A proline set within a helix marks this binding site, amid hydrophobic side chains and several glutamates. The target is a post-transcriptional regulator from Bacillaceae, possibly a single domain of it, and the binder is a 63-residue miniprotein with two helices joined by a loop.

Target sequence: MTHPFISASKELIQPVLSSKMEEFHMLGYEEVTENDLLSYLEMKKWKKERELSLHQVVNDILSVKITQVMSYVTIESYKSDMFSSVNNGEDWKELLK

Starting binder: SKALRKRFARLGKKLMDAFKRMKAKNPEHPQVKNVSEEDFEDFLTPLLDEAMKELERKLKEKQ

Here is the predicted structure of the unmutated complex.
């Protein structure tokens, strides 16, 4: 679920993405991945944007707070666990009996 | 700190290079057509300075 501008511009924004990841790691959050950062930005900042500019994207990446990303990642892991518990039924295998 | 200032200066240079490449490769793109290198640098400079100072503050808080 990646905004078209981000997909087309990944090489252009990679320096600021890498710099932000180094920032998080300096602060002690080595478990945070670039995918975590991008997922947060896509869902919280870019999902509803019809058009993005390089100015807006650079500003958004530089402004991210680690606490916002960590909260997002934690909540998403809860959703994934709940979804797996509900949908992990193998009901179609029971049909053969 | 001096190390952080150098790190953010390098980031700024990389972003300016990316902007220059985008403008050279596709000068009619709406995102670059009416934006000079000076305009983009003026946009970046205060953002990078603020980001550097915030990181420096947070690193001092962990001591």
């Amino acid at each position: 679920m990646t905004h078209p501008f981000i997909s087309a511009s990944k090489e252009l924004i990679q320096p600021v993405l890498s710099s932000k990841m180094e920032e998080f790691h300096m602060l002690g959050y080595e478990e945070v991945t670039e995918n975590d950062l991008l997922s947060y930005l896509e869902m919280k900042k870019w999902k509803k944007e019809r058009e993005l500019s390089l100015h807006q994207v650079v500003n958004d990446i530089l402004s991210v707070k680690i606490t916002q990303v960590m909260s997002y990642v934690t909540i998403e892991s809860y959703k994934s666990d709940m979804f797996s518990s509900v949908n992990n039924g193998e009901d179609w295998k029971e049909l053969l009996k | 700190s001096k190390a952080l200032r150098k790190r953010f200066a390098r980031l700024g240079k990389k972003l300016m290079d990316a902007f220059k490449r985008m403008k050279a490769k596709n000068p009619e793109h709406p995102q670059v057509k009416n934006v000079s290198e000076e305009d983009f640098e003026d946009f970046l400079t205060p953002l990078l300075d603020e980001a550097m100072k915030e990181l420096e503050r947070k690193l001092k808080e962990k001591q």

All structures and effects on binding here are computed predictions, not measurements. Each round alters the parent, meaning the best design so far, and replacements carry forward only when they improve on it.

## Round 1: positions 40 and 55

Is Phe40Asn + Leu55His predicted to improve on the parent? No, it is a step backward. In the binder's second helix, Phe40 rests against target Leu54 and His55, whereas asparagine only grazes Leu54. Histidine at binder position 55 keeps target Glu23 but loses Leu27. Both replacements give up hydrophobic contact, so either could be responsible.

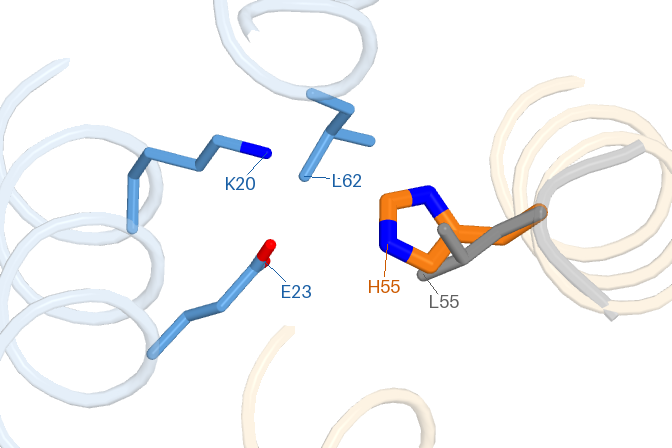
Leu55His near target Lys20, Glu23 and Leu62, with the old side chain gray, the new one orange and target residues blue. Each close-up shows one of several predicted models, with close polar atoms joined by dashes; the discussion ignores those that don't recur across predictions.

## Round 2: position 31

Does Gln31Leu make the binder bind better? Yes, predicted binding rises sharply. Glutamine in the binder's loop touches only target Ser53. Leucine keeps that contact and adds Phe5, Leu12 and Leu54, while binder Pro30 and Phe19 settle against target Phe5 and Leu54, respectively. A nonpolar side chain probably suits this hydrophobic cluster better than an amide. This variant becomes the parent.

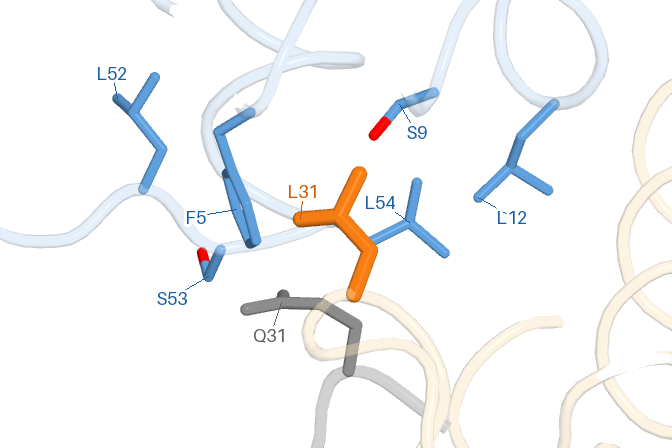
Gln31Leu among target Phe5, Leu12, Ser53 and Leu54.

## Round 3: position 55

How does Leu55Phe look for binding? Unremarkable, with the prediction about level. Either side chain lies against target Glu23, Met26 and Leu27, though binder Leu59 loses Met26 in the variant. The ring seems to do the job leucine already does.

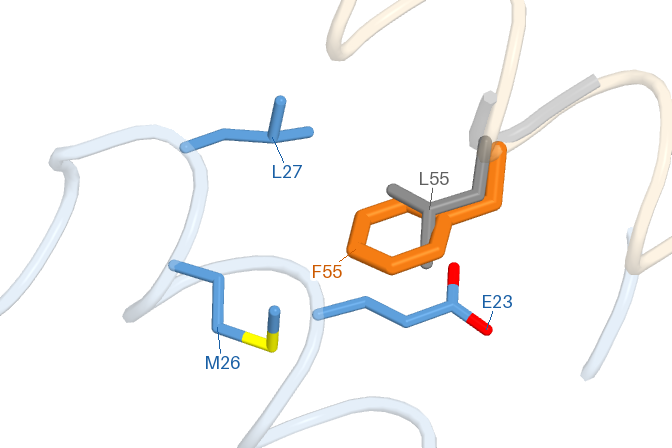
Leu55Phe beside target Glu23, Met26 and Leu27.

## Round 4: position 11

Does Leu11Tyr gain or lose affinity? It is predicted to lose a great deal. Leucine in the binder's first helix covers target Pro15, Val16 and Ser19. Tyrosine keeps Ser19 and hydrogen-bonds to Glu22, but leaves Pro15 and Val16. The new bond apparently cannot repay the lost hydrophobic fit.

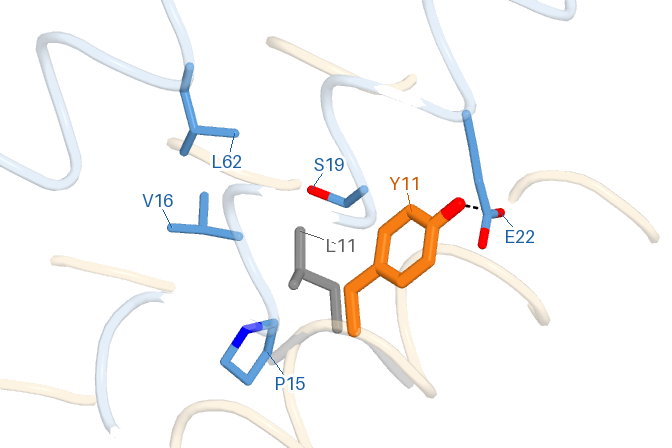
Leu11Tyr with target Pro15, Val16, Ser19 and Glu22.

## Round 5: positions 7 and 15

Gain, loss or no change from Arg7Ser + Leu15Ile? A predicted loss. Binder Arg7 forms a salt bridge with target Glu22, while the short serine finds no lasting partner. Isoleucine keeps target Val16 but trades Pro15 for Leu12. The missing charge pair, the shifted packing or both may matter.

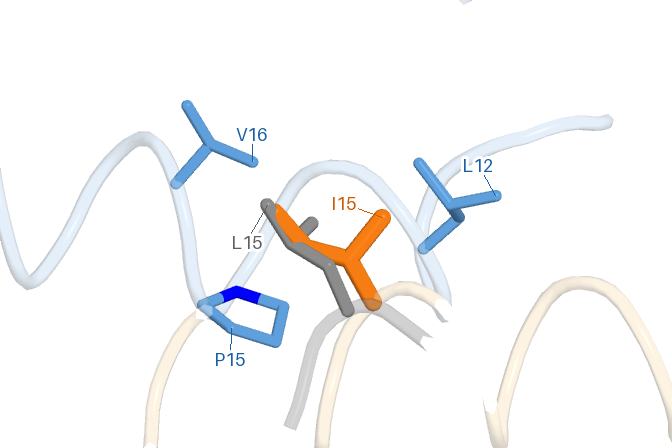
Leu15Ile beside target Leu12, Pro15 and Val16.

## Round 6: positions 48 and 51

Is Leu48Asp + Ala51Gly expected to beat the parent? No, it falls far behind. Binder Leu48 leans on target Leu62 and Ala51 brushes it, but neither new residue holds a contact. Aspartate is a poor partner for leucine and glycine tends to loosen helices, so both are plausible causes.

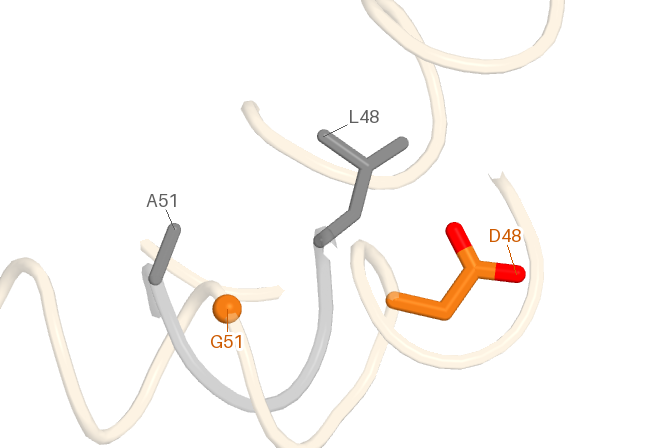
Leu48Asp + Ala51Gly, with no target residue near enough to draw.

## Round 7: positions 15 and 21

Does Leu15Tyr + Arg21Lys strengthen binding? No, predicted binding is much worse. In the parent, binder Leu15 meets target Pro15 and Val16, and binder Arg21 pairs with target Glu11. The variant cannot be placed reliably on the target. Since lysine keeps the charge, crowding by tyrosine is the likelier cause, though it is not tested alone.

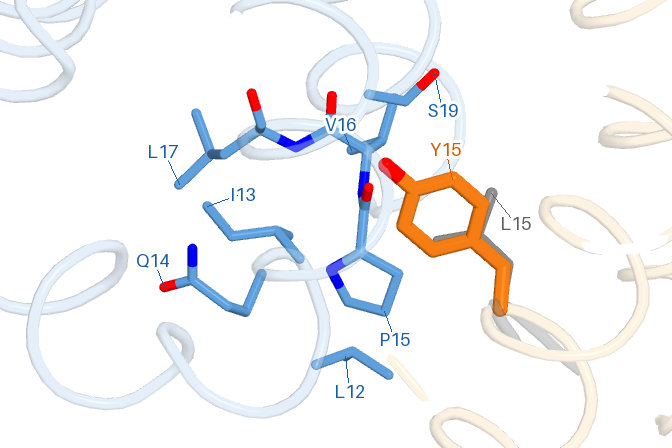
Leu15Tyr overlaid on the parent's pose, near target Leu12, Pro15 and Val16.

## Round 8: position 14

What is the outlook for Lys14Trp? Poor, as modelled binding deteriorates sharply. Both side chains touch target Pro15. Elsewhere, binder Lys25 loses its salt bridge to target Glu11, and binder Pro30 and Leu31 lose target Phe5 and Leu12, respectively. The bulky ring may shift the binder, but these contacts hardly explain so large a drop.

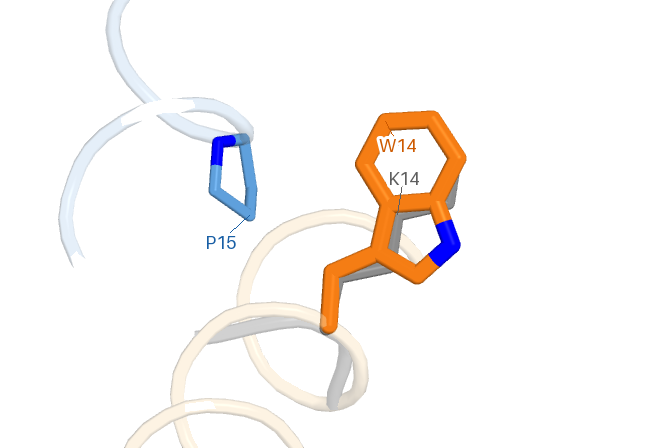
Lys14Trp next to target Pro15.

## Round 9: positions 7 and 8

Is affinity gained or lost with Arg7Phe + Phe8Lys? The prediction is a heavy loss. Binder Arg7 can no longer pair with target Glu22, and a charge replaces binder Phe8, which only skims target Glu23. No dependable bound arrangement emerges, so the broken salt bridge is just one possible cause.

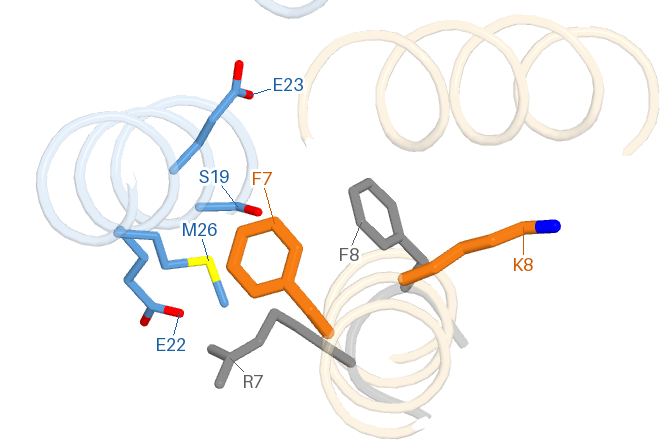
Arg7Phe + Phe8Lys near target Ser19, Glu22, Glu23 and Met26.

## Round 10: positions 15 and 55

Gain, loss or no change from Leu15Phe + Leu55Tyr? A large predicted loss. The model cannot settle on a complex. A ring is tolerated at binder position 55 in round 3, so suspicion falls on position 15, where the space against target Pro15 and Val16 may be too tight. The tyrosine could still contribute.

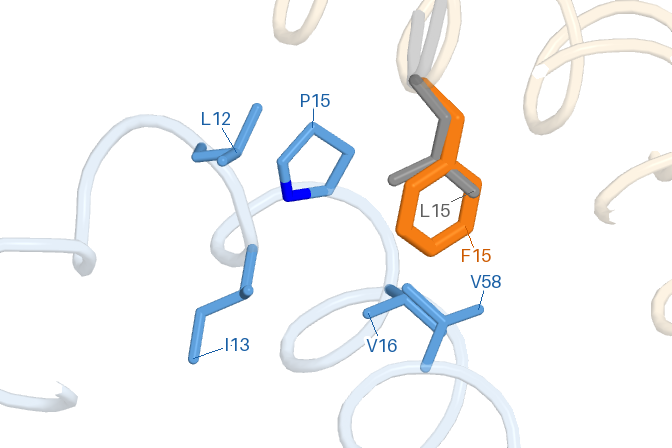
Leu15Phe overlaid on the parent's pose, near target Leu12, Pro15, Val16 and Val58.

## Round 11: positions 4 and 30

Is Leu4Met + Pro30Met predicted to be an improvement? No, it is roughly equal. Binder position 4 gives up a marginal touch on target Met26, and methionine at binder position 30 meets target Phe5 just as proline does. Neither exchange appears to offer the target anything new.

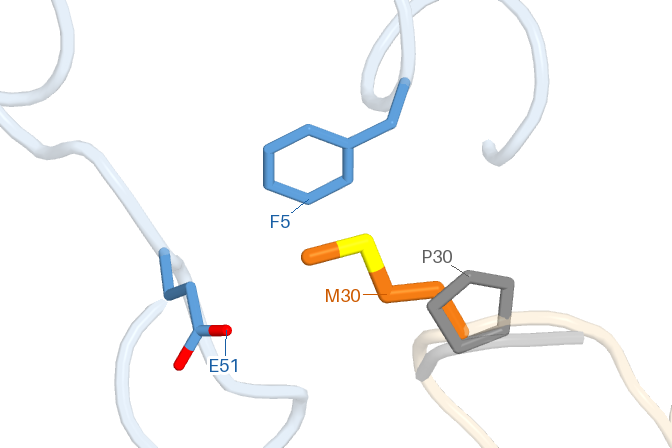
Pro30Met with target Phe5 and Glu51.

## Round 12: positions 30 and 59

Does Pro30Phe + Leu59Trp help binding? No, computed binding is far weaker. Binder Phe30 keeps target Phe5 and adds Ala8, but neighbouring Leu31 loses target Ser53 and Leu54. Tryptophan at binder position 59 holds target Met26 and lets go of Leu27. Either ring may disturb packing that the smaller residues allow.

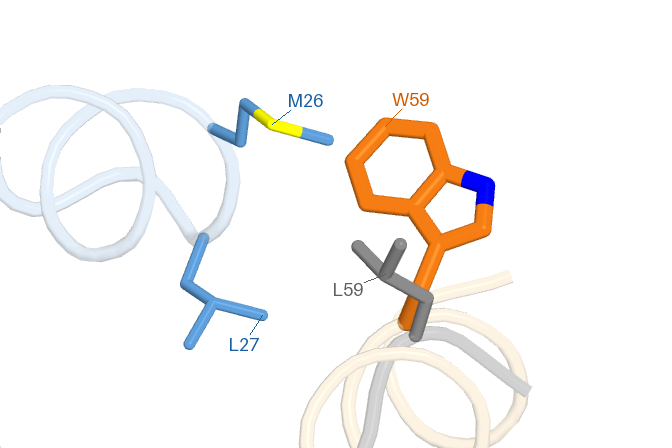
Leu59Trp beside target Met26 and Leu27.

## Round 13: position 51

How does Ala51Leu look? Poor, with predicted binding declining. Leucine makes fuller contact with target Leu62 than alanine does, but binder Leu48 loses that same partner, and binder Leu47 and Leu11 lose target Asn59 and Val16, respectively. The new contact seems to displace existing ones, although similar losses carry no clear cost in round 11.

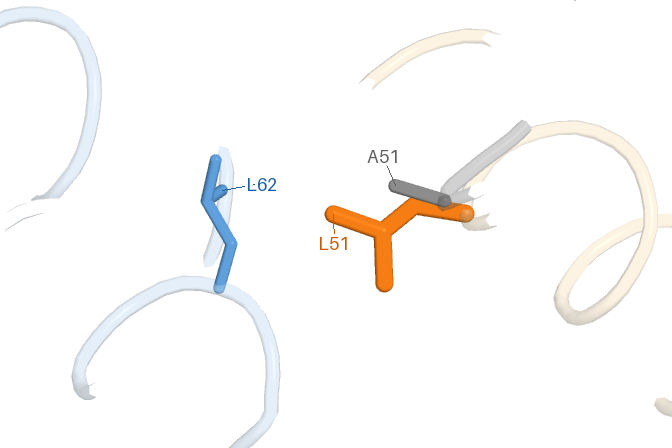
Ala51Leu next to target Leu62.

## Round 14: positions 11 and 59

Does Leu11Pro + Leu59Tyr raise or lower affinity? It lowers predicted affinity greatly. In the parent, Leu11 covers target Pro15, Val16 and Ser19, and Leu59 covers target Met26 and Leu27. The variant has no trustworthy placement. Proline probably distorts the binder's first helix, though the tyrosine's share is unknown.

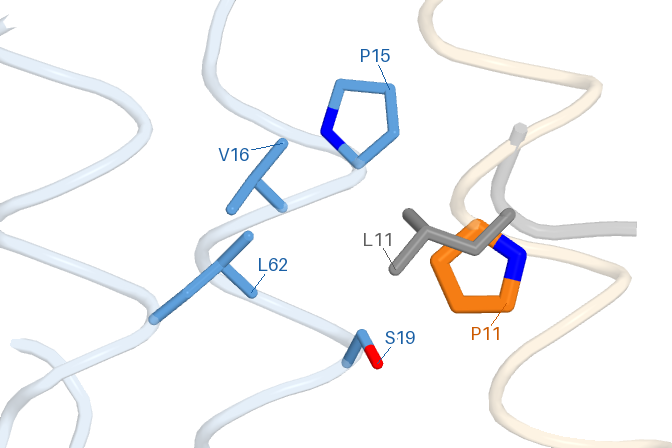
Leu11Pro with target Pro15, Val16, Ser19 and Leu62.

## Round 15: position 19

Gain, loss or no change from Phe19Val? Essentially no predicted change. Binder Phe19 sits against target Leu54, while the smaller valine only grazes Leu12 and Leu54. The ring seems dispensable, perhaps because binder Leu31 and Phe40 also cover target Leu54.

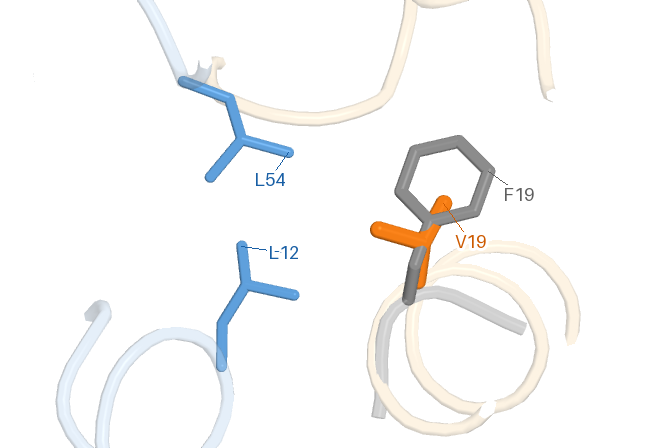
Phe19Val near target Leu12 and Leu54.

## Round 16: positions 11 and 55

Is Leu11His + Leu55Tyr expected to outdo the parent? No, it is a long step backward. The bound position becomes too uncertain to read contacts from. Polar histidine plausibly fits target Pro15 and Val16 poorly, echoing round 4, but the tyrosine replacing leucine beside target Met26 and Leu27 may also cost something.

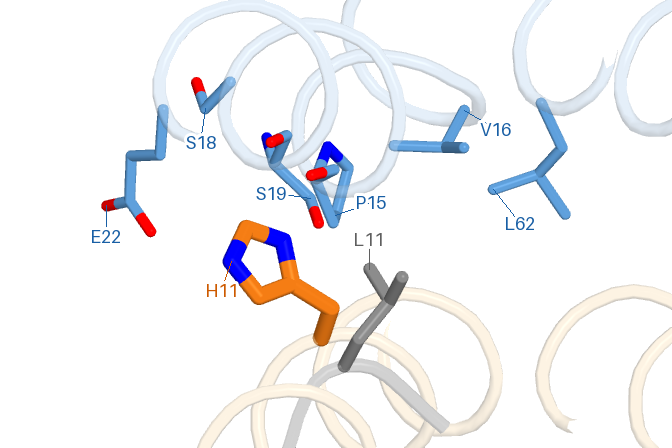
Leu11His overlaid on the parent's pose, near target Pro15, Val16 and Ser19.

## Round 17: positions 43 and 47

Does Phe43Asn + Leu47Asn make binding tighter? No, predicted binding stays about the same. Binder position 43 keeps target His55 but loses Val58, and position 47 keeps target Asn59 but loses Leu62. Binder Leu15 now reaches target Val58, and binder Leu31 forms a backbone hydrogen bond with target Leu54, which may offset those losses.

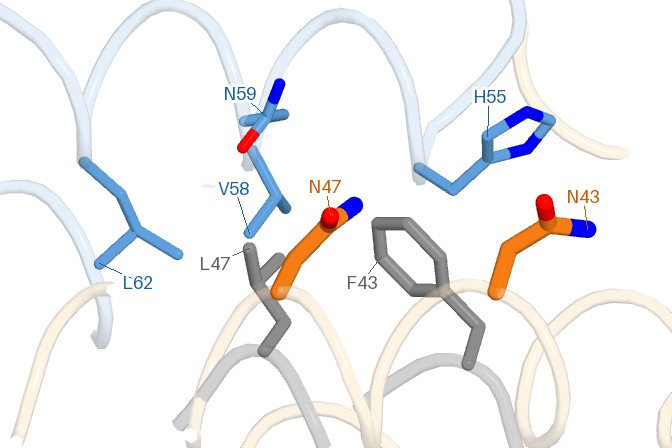
Phe43Asn + Leu47Asn beside target His55, Val58, Asn59 and Leu62.

## Round 18: positions 7 and 15

How does Arg7Ile + Leu15Tyr fare? Poorly, with a steep fall in predicted binding. No convincing complex is found. Isoleucine cannot form a salt bridge with target Glu22, and tyrosine may again crowd target Pro15 and Val16, but the two effects cannot be separated.

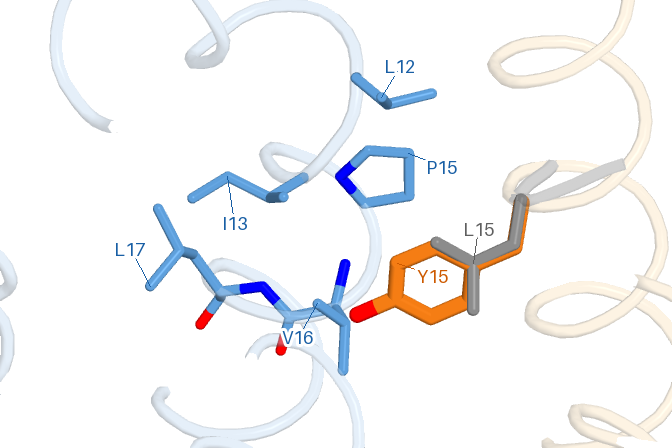
Leu15Tyr overlaid on the parent's pose, among target Leu12, Ile13, Pro15 and Val16.

## Round 19: positions 22 and 51

Does Met22Trp + Ala51Arg gain or lose affinity? It gains predicted affinity. Binder Met22 scarcely reaches target Leu12, whereas tryptophan lies against Ser9 and Leu12 and hydrogen-bonds to the backbone of Ala8. Arginine rests on target Leu62, presumably through its long nonpolar stem, and binder His29 gains target Phe5. Either replacement could supply the benefit, and both carry forward.

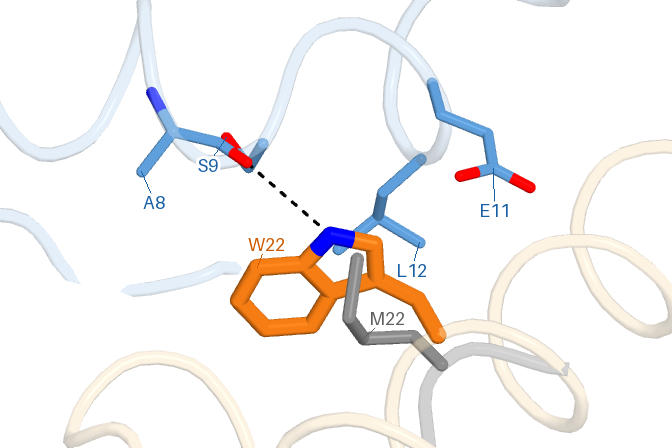
Met22Trp with target Ala8, Ser9, Glu11 and Leu12.

## What does this target want from a binder?

The best design overall carries Met22Trp + Gln31Leu + Ala51Arg and is predicted to bind far better than the starting binder.

Its sequence: SKALRKRFARLGKKLMDAFKRWKAKNPEHPLVKNVSEEDFEDFLTPLLDERMKELERKLKEKQ

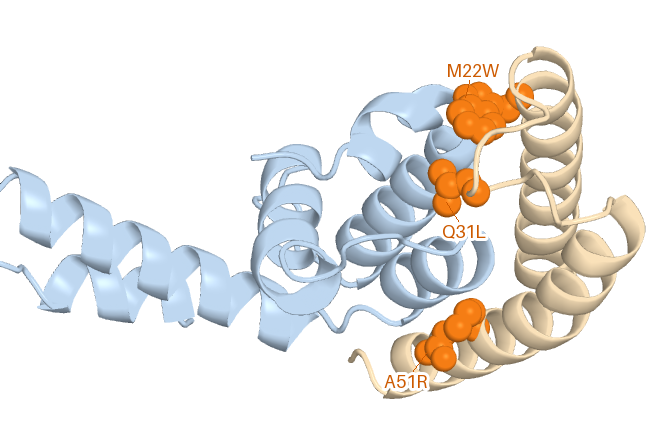
The whole complex, with the target pale blue, the binder pale orange and side chains that differ from the start as orange spheres.

The predictions most clearly favor leucine at binder position 31, against the hydrophobic patch around target Phe5 and Leu54. Along the first helix, they favor leucines at 11 and 15 over target Pro15 and Val16, and lysine over tryptophan at 14. Binder Arg7 opposite target Glu22 also looks useful, though it is only ever replaced alongside another residue. Binder Trp22 and Arg51 are favored as a pair.

On the binder's second helix, paired replacements suggest keeping hydrophobic side chains at 40, 48, 55 and 59, facing target Leu54, Leu62, Met26 and Leu27. Binder positions 4, 19, 43 and 47 appear more forgiving.

The predictions argue against rings at binder positions 11 and 15, leucine at 51 and, less directly, proline or glycine within the helices. They also caution against judging a replacement by its new contact alone, since that contact may cost packing elsewhere.